# Shaping a minibinder against StrF

How does a small protein settle onto a surface that mixes acidic, basic and hydrophobic side chains? Every contact has to repay the cost of displacing water. The target here is the streptomycin biosynthesis protein StrF from Actinomycetes, and the binder is a helical design of 94 residues. All structures and outcomes are computed; nothing has been measured.

Target sequence: MIGYGVCVGPGTLFERTCLPGIERVRAPGSPVFTMRNQRSLFSAYNAMFDQAAANSDITGLVMLHDDVELRKNPAEVAQSVFEDDSVGMLGSVGGSDTVSLAWWNERETRRGRVTDYDKVHDYGSDRYEVEAVDDVILCVNRWTIENIRFPEGHYRGFEGLGVILATLVRAAGKRVMVQDLQDVMHHNDGRGFNGLKDWRHNELRWHREFFDLSPAERLGNHLERLTIPAVPLRLAARRLAMRVGGRSHEVSDGETGDPVIDRLVGGWYRQCTRLRGRMLV

Starting binder: MDFEELYSREDYDRLFDNPRLFRRMLRLLIEEFPGVFLNPRLVELVLFFLLDAHRRYREEGIPFDFENEDFRDEFADRFISFRRRYNYEEFRRR

The two are predicted to dock like this:
């Protein structure tokens, strides 16, 4: 049987929307695993996988955010998809060729369908193989429940789980699919997206673990990871270096003597100019 | 919210008709967030941020004082907030 898993945040949205949706669609006796007051979605998913693995009657899990309302049972689609034992994971929306946890920025590869409050994100209703899925709703089969865990301490908070899980499943040799899971409603009004620090941490860790980054890319990613908490210290160090160096703050506008920075500015200015042309056609 | 629709031709013209200021804003971002500028896929994010910041500072009457540390800190904080909102709104739009 297919179980359901939810990491429940503070407030009442789970009880008002998510749980009633699950109760309307689930088969009698299908378990509902809840993990309340978690600091990490990654550790909560590992715990739910452990609980599901301990029950031999469970053949898969449907995992969803506590602000997702089901109006049809995704278990029927999941059972059909998981008849193919080469598949380990199914989502409602996702894509491919992403180098960011913001998988949706790769516009040409977006697949699947989900309703997000008053907007339908419709990138096709067929079954597609993808490299990344959104964690709004995820399905995994028995093999994934038994064999895939997030490495402890690597990822934190609530951001990027679907993409990272898809990467782990694919690294283990299983395929990741998307298909329209039929009338999945995401009650997202924009209020929960507060995890920029965790987002950056997880993206940099995911890159380090799964991408062949050049030394310059690794350095740049490392500096990005450090810039937010280190801004006051870095500014103080910059002020001291300027005082010791005796440099004038009245150097000509828009130029420095640093040829590397000047080249980057020029290159990015040109790219922005090209993009302007495309935006204003 | 669709970021492509938030910025008019006039907004683009005002930013691009001042290439010296544009280059100074880019320099500040490169100095504060060098990792962003090693990823060319982020050009939309960078352009939309510069359009937004340029319009808002003009509307608020805030001069571009690139040597003032409070200005630089506030500019960096705006980018952090903008990137988070951009990622969320792009998901909702798409």
């Amino acid at each position: 049987m297919i179980g359901y898993g939810v990491c429940v945040g503070p407030g009442t949205l789970f009880e008002r929307t998510c749980l009633p949706g699950i109760e309307r669609v689930r088969a009698p006796g299908s378990p509902v695993f809840t993990m309340r007051n978690q600091r990490s979605l990654f550790s909560a998913y590992n715990a739910m996988f452990d609980q599901a693995a301990a029950n031999s009657d469970i053949t898969g899990l449907v995992m969803l955010h506590d602000d997702v309302e089901l109006r049809k049972n995704p278990a029927e689609v999941a059972q059909s998809v998981f008849e193919d034992d080469s598949v380990g994971m199914l989502g409602s929306v996702g894509g491919s060729d992403t180098v960011s946890l913001a998988w949706w920025n790769e516009r040409e590869t977006r697949r699947g369908r989900v309703t997000d409050y008053d907007k339908v994100h419709d990138y096709g209703s067929d079954r597609y193989e993808v490299e990344a899925v959104d964690d709004v709703i995820l399905c995994v089969n028995r093999w994934t429940i038994e064999n895939i865990r997030f490495p402890e301490g690597h990822y934190r908070g609530f951001e990027g789980l679907g993409v990272i899980l898809a990467t782990l499943v694919r690294a283990a040799g299983k395929r990741v699919m998307v298909q329209d899971l039929q009338d999945v409603m995401h009650h997202n009004d924009g209020r929960g997206f507060n995890g920029l620090k965790d987002w950056r941490h997880n993206e940099l860790r995911w890159h380090r673990e799964f991408f062949d980054l050049s030394p310059a890319e690794r350095l740049g990613n490392h500096l990005e990871r450090l810039t937010i908490p280190a801004v006051p210290l870095r500014l103080a160090a910059r002020r001291l270096a300027m005082r010791v160096g005796g440099r004038s703050h009245e150097v000509s506008d828009g130029e420095t003597g640093d040829p590397v920075i000047d080249r980057l500015v020029g290159g990015w200015y040109r790219q922005c100019t090209r993009l302007r042309g495309r935006m204003l056609v | 919210m669709d970021f492509e629709e938030l910025y008019s031709r006039e907004d683009y013209d005002r930013l691009f008709d001042n290439p010296r200021l544009f280059r100074r804003m880019l320099r500040l971002l490169i100095e504060e967030f060098p990792g962003v500028f090693l990823n060319p896929r982020l050009v939309e994010l960078v352009l939309f941020f510069l359009l937004d910041a340029h319009r808002r500072y003009r509307e608020e009457g805030i001069p571009f004082d690139f040597e003032n540390e409070d200005f630089r800190d506030e500019f960096a904080d705006r980018f952090i907030s903008f990137r988070r909102r951009y990622n969320y709104e792009e998901f909702r739009r798409r």

Each variant is made from the incumbent, the best design so far, and compared with it. Substitutions are always in the binder.

## 1. Position 91

Problem: The starting design cannot be placed reliably on the target, so F91, in helix 5, has no assignable partners. What does F to R at position 91 do?

Solution: The variant ranks far better and becomes the incumbent. R91 lies against target D212 and E217, hydrogen bonding to the D212 backbone and forming a salt bridge with E217. Arginine probably anchors the helix at this acidic patch, using a charge and hydrogen bond donors that phenylalanine lacks.

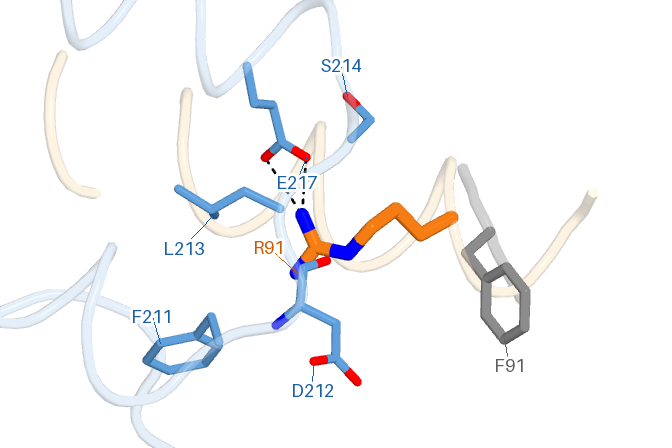
F to R at position 91, with the old binder laid onto the new pose, the old side chain gray, the new one orange, and target residues including D212 and E217 blue. Dashes in these pictures mark polar contacts in a single prediction; the text goes by what most predictions agree on, which may be fewer bonds.

## 2. Positions 7 and 12

Problem: Binder Y7, in a loop, has no consistent target partner, while Y12, in helix 1, rests on target R276, M279 and L280. What follows from Y to F at both positions?

Solution: The pair is predicted to be strongly deleterious. F7 still has no partner and F12 keeps the same neighbors, so local contacts do not explain the result. Elsewhere, binder R56 parts from target E108, and binder D77 loses its R191 salt bridge and W199 packing. Neither substitution can be blamed alone.

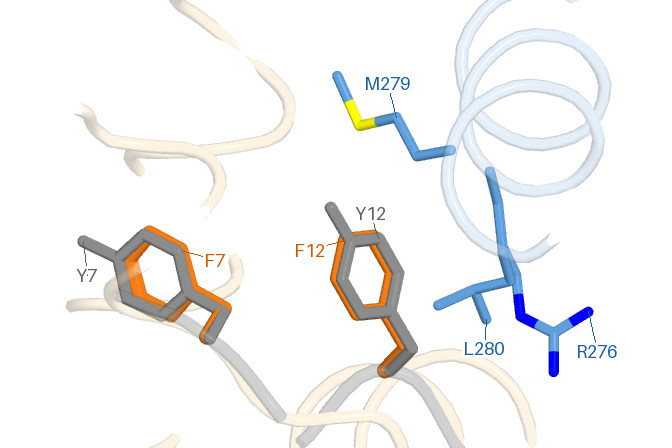
Y to F at positions 7 and 12, with target R276, M279 and L280.

## 3. Position 83

Problem: R83, in helix 5, forms salt bridges with target E203 and E224. How does R to E at position 83 fare?

Solution: It underperforms in silico. E83 puts a negative charge near target E224, and contacts shift elsewhere, including loss of the bridge from binder E32 to target R200. Repulsion between carboxylates is a likely cause.

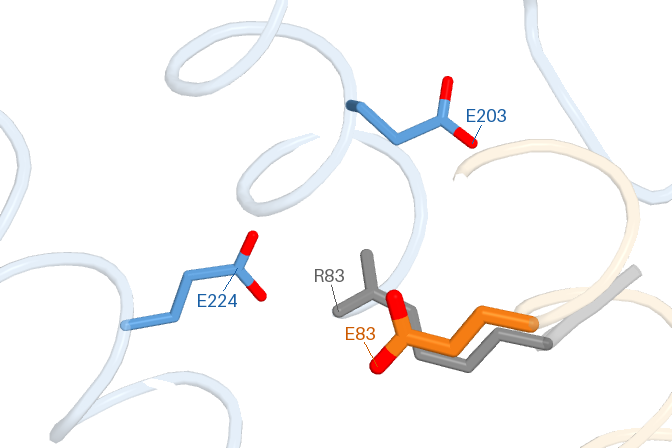
R to E at position 83, with target E203 and E224.

## 4. Positions 76 and 77

Problem: In helix 5, A76 only grazes target R200. D77 forms a salt bridge with target R191, a backbone hydrogen bond with N105, and both packing and a hydrogen bond with W199. What happens with A to Q at position 76 plus D to A at position 77?

Solution: The variant ranks better, and both substitutions are carried forward. Q76 leans on target L196 and hydrogen bonds to R200, while A77 sits against F193 and W199. Longer reach at 76 may help, as may removing a charge beside aromatic rings, but the effects cannot be separated.

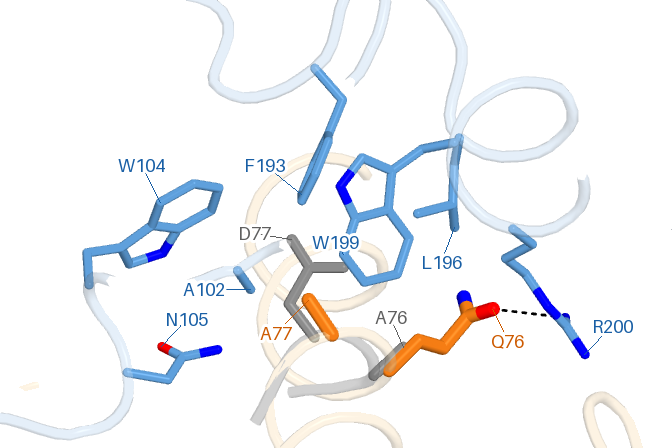
A to Q at position 76 and D to A at position 77, with target F193, L196, W199 and R200.

## 5. Position 85

Problem: R85, in helix 5, forms salt bridges with target D97 and E106, hydrogen bonds to the D97 backbone and lies against V99. What does R to N at position 85 do?

Solution: By the model, this variant is much less likely to bind. N85 merely brushes target V99. Short, neutral asparagine presumably cannot replace arginine's hold on these acidic loop residues.

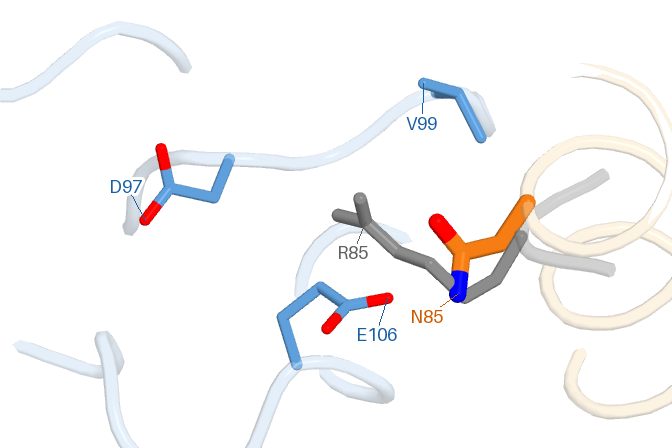
R to N at position 85, with target D97, V99 and E106.

## 6. Position 83

Problem: In the present incumbent, R83 pairs only with target E224. How does R to Q at position 83 compare?

Solution: It is predicted to be neutral, and R83 stays. Q83 hardly reaches target E224, so that salt bridge appears dispensable. This suggests that glutamate suffers mainly from repulsion, although variant 3 starts from a different incumbent.

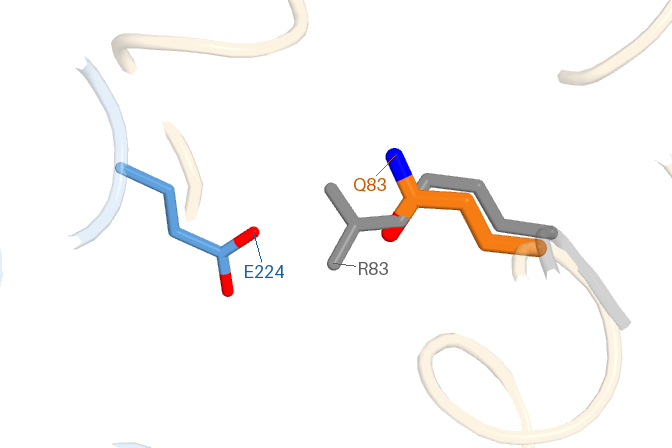
R to Q at position 83, with target E224.

## 7. Position 77

Problem: Binder A77 touches target F193 and W199 from helix 5. What follows from A to I at position 77?

Solution: The substitution is predicted to improve binding and joins the incumbent. I77 keeps those aromatic partners and also reaches target L196. The larger, branched side chain probably fills this hydrophobic patch more fully than a methyl group can.

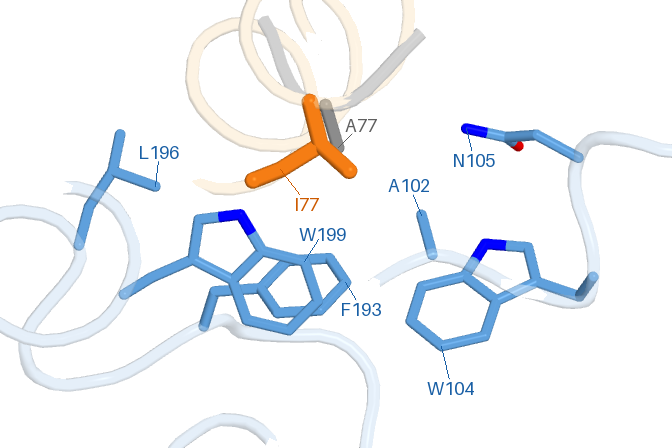
A to I at position 77, with target F193, L196 and W199.

## 8. Position 60

Problem: E60, in helix 4, forms a salt bridge with target R107. What is the effect of E to L at position 60?

Solution: The ranking is about the same, and the incumbent stands. L60 makes only glancing contact with target R107. The lost ion pair may be worth little, as is common where water competes for the charges.

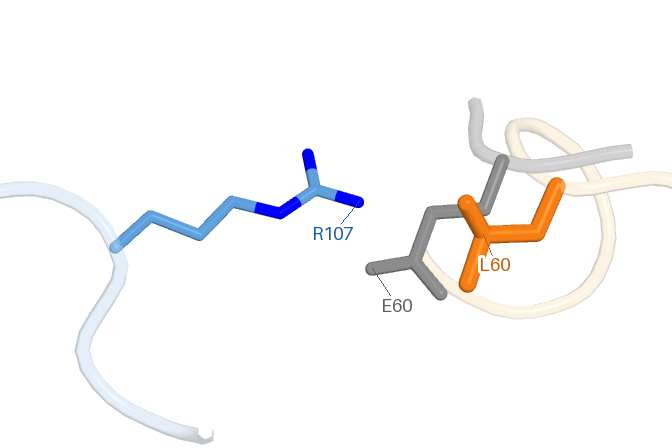
E to L at position 60, with target R107.

## 9. Position 73

Problem: D73, in helix 5, lies against target F193 and L196. How does D to E at position 73 fare?

Solution: It performs comparably in silico and is not kept. E73 retains only target L196, and binder I77 loses F193 and L196. New salt bridges, from binder E32 to target R234 and binder E69 to target R239, may offset the lost packing.

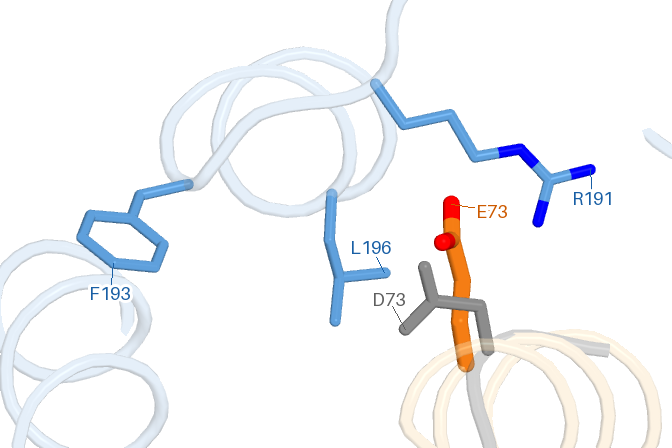
D to E at position 73, with target R191, F193 and L196.

## 10. Position 27

Problem: R27, in helix 2, touches target I261 and sits near the like charge of R238. What does R to I at position 27 do?

Solution: The predicted effect is neutral, so R27 remains. I27 contacts target G254 and T256 instead. Relieving the apparent repulsion brings no net gain, perhaps because it is weak or because the I261 contact goes too.

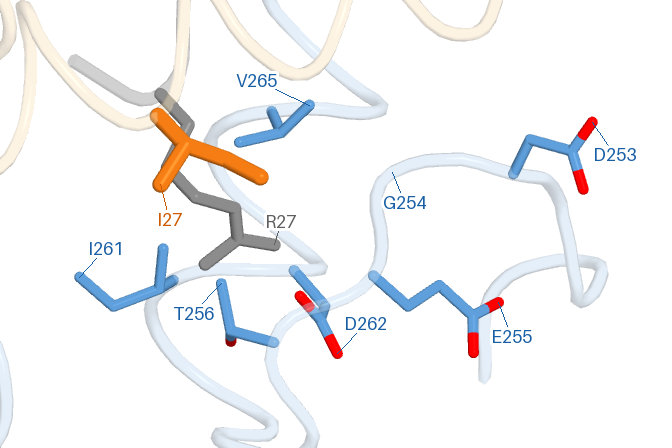
R to I at position 27, with target G254, T256 and I261.

## 11. Positions 22 and 44

Problem: F22, in helix 2, rests on target Y269 and C272, and E44, in helix 4, on L275 and M279. What happens with F to R at position 22 plus E to V at position 44?

Solution: The variant ranks far worse. R22 touches and hydrogen bonds to target Y269 but loses C272, as does binder V43, while V44 keeps the partners of E44. A charge in a hydrophobic contact is a plausible cause, but valine also suits helices poorly, and neither substitution is tested alone.

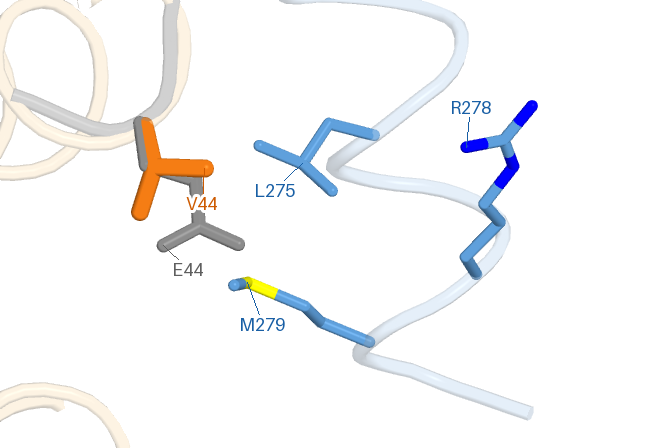
E to V at position 44, with target L275, R278 and M279.

## 12. Position 66

Problem: F66, in a binder loop, makes no lasting contact with the target. How does F to I at position 66 compare?

Solution: It ranks about level with the incumbent, which stays. I66 also lacks a regular partner, so this position probably contributes little directly to the interface.

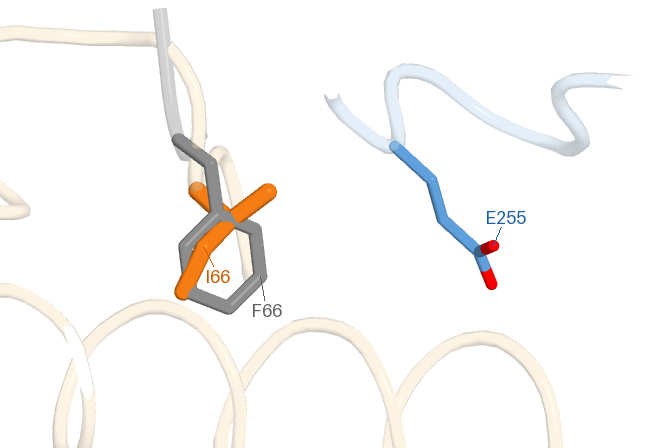
F to I at position 66, with target E255.

## 13. Position 4

Problem: E4, in a loop near the binder's N terminus, touches target M279. What follows from E to S at position 4?

Solution: The model finds the variant about as likely to bind, and E4 is retained. S4 still touches target M279, suggesting that neither glutamate's length nor its charge is needed.

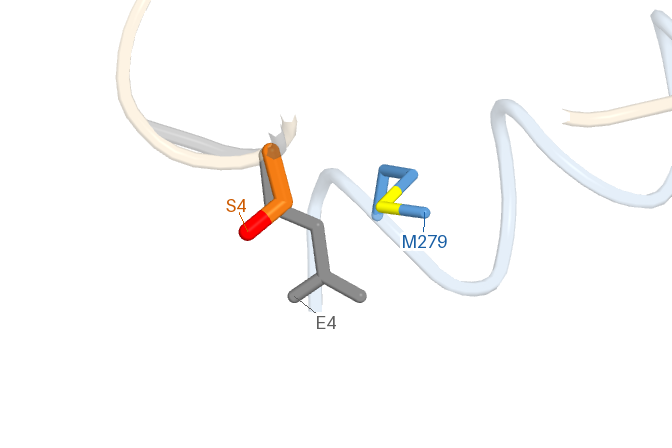
E to S at position 4, with target M279.

## 14. Position 85

Problem: Binder R85 still engages target D97, V99 and E106 from helix 5. What does R to V at position 85 do?

Solution: It is predicted to impair binding severely. V85 keeps the packing against target V99 but loses the salt bridges and backbone hydrogen bond, and nearby binder S81 and R84 lose some packing. Together with the asparagine result, this points to arginine's charge and reach as the important features.

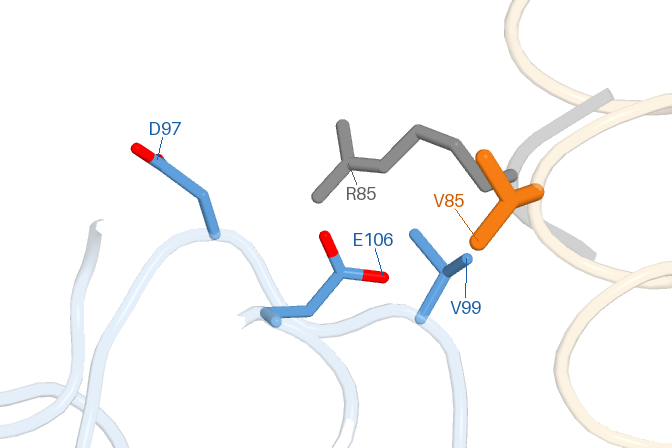
R to V at position 85, with target D97, V99 and E106.

## What StrF wants from a binder

Variant 7 is the best overall. It ranks far better than the start and has a confidently predicted interface, carrying A to Q at position 76, D to I at position 77 and F to R at position 91.

Final binder: MDFEELYSREDYDRLFDNPRLFRRMLRLLIEEFPGVFLNPRLVELVLFFLLDAHRRYREEGIPFDFENEDFRDEFQIRFISFRRRYNYEERRRR

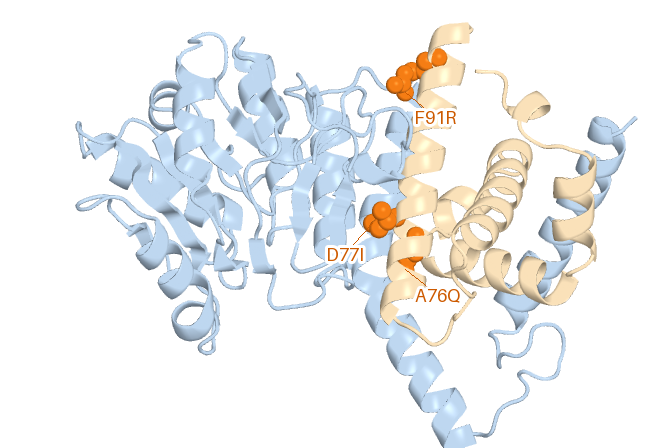
The final complex, with the target pale blue, the binder pale orange and side chains that differ from the start as orange spheres.

The predictions favor a helix 5 that matches the changing chemistry along its path. That means arginine at 85 for target D97 and E106, arginine at 91 for target E217, and a sizeable hydrophobic residue such as isoleucine at 77 for target F193, L196 and W199. Binder Q76 also meets target L196, though its separate value is unknown.

Elsewhere, binder Y12, F16, F22, L26, V43 and L47 cover the target's helical stretch from V265 to L280. The modelled contacts favor aromatic and aliphatic side chains here, although none of these positions is tested alone. Positions 4, 27, 60, 66 and 73 tolerate the substitutions tried, and 83 accepts glutamine.

The predictions argue against an acid at 83, a short neutral residue at 85 and phenylalanine at 91. They also disfavor the paired substitutions tried at 7 and 12 and at 22 and 44.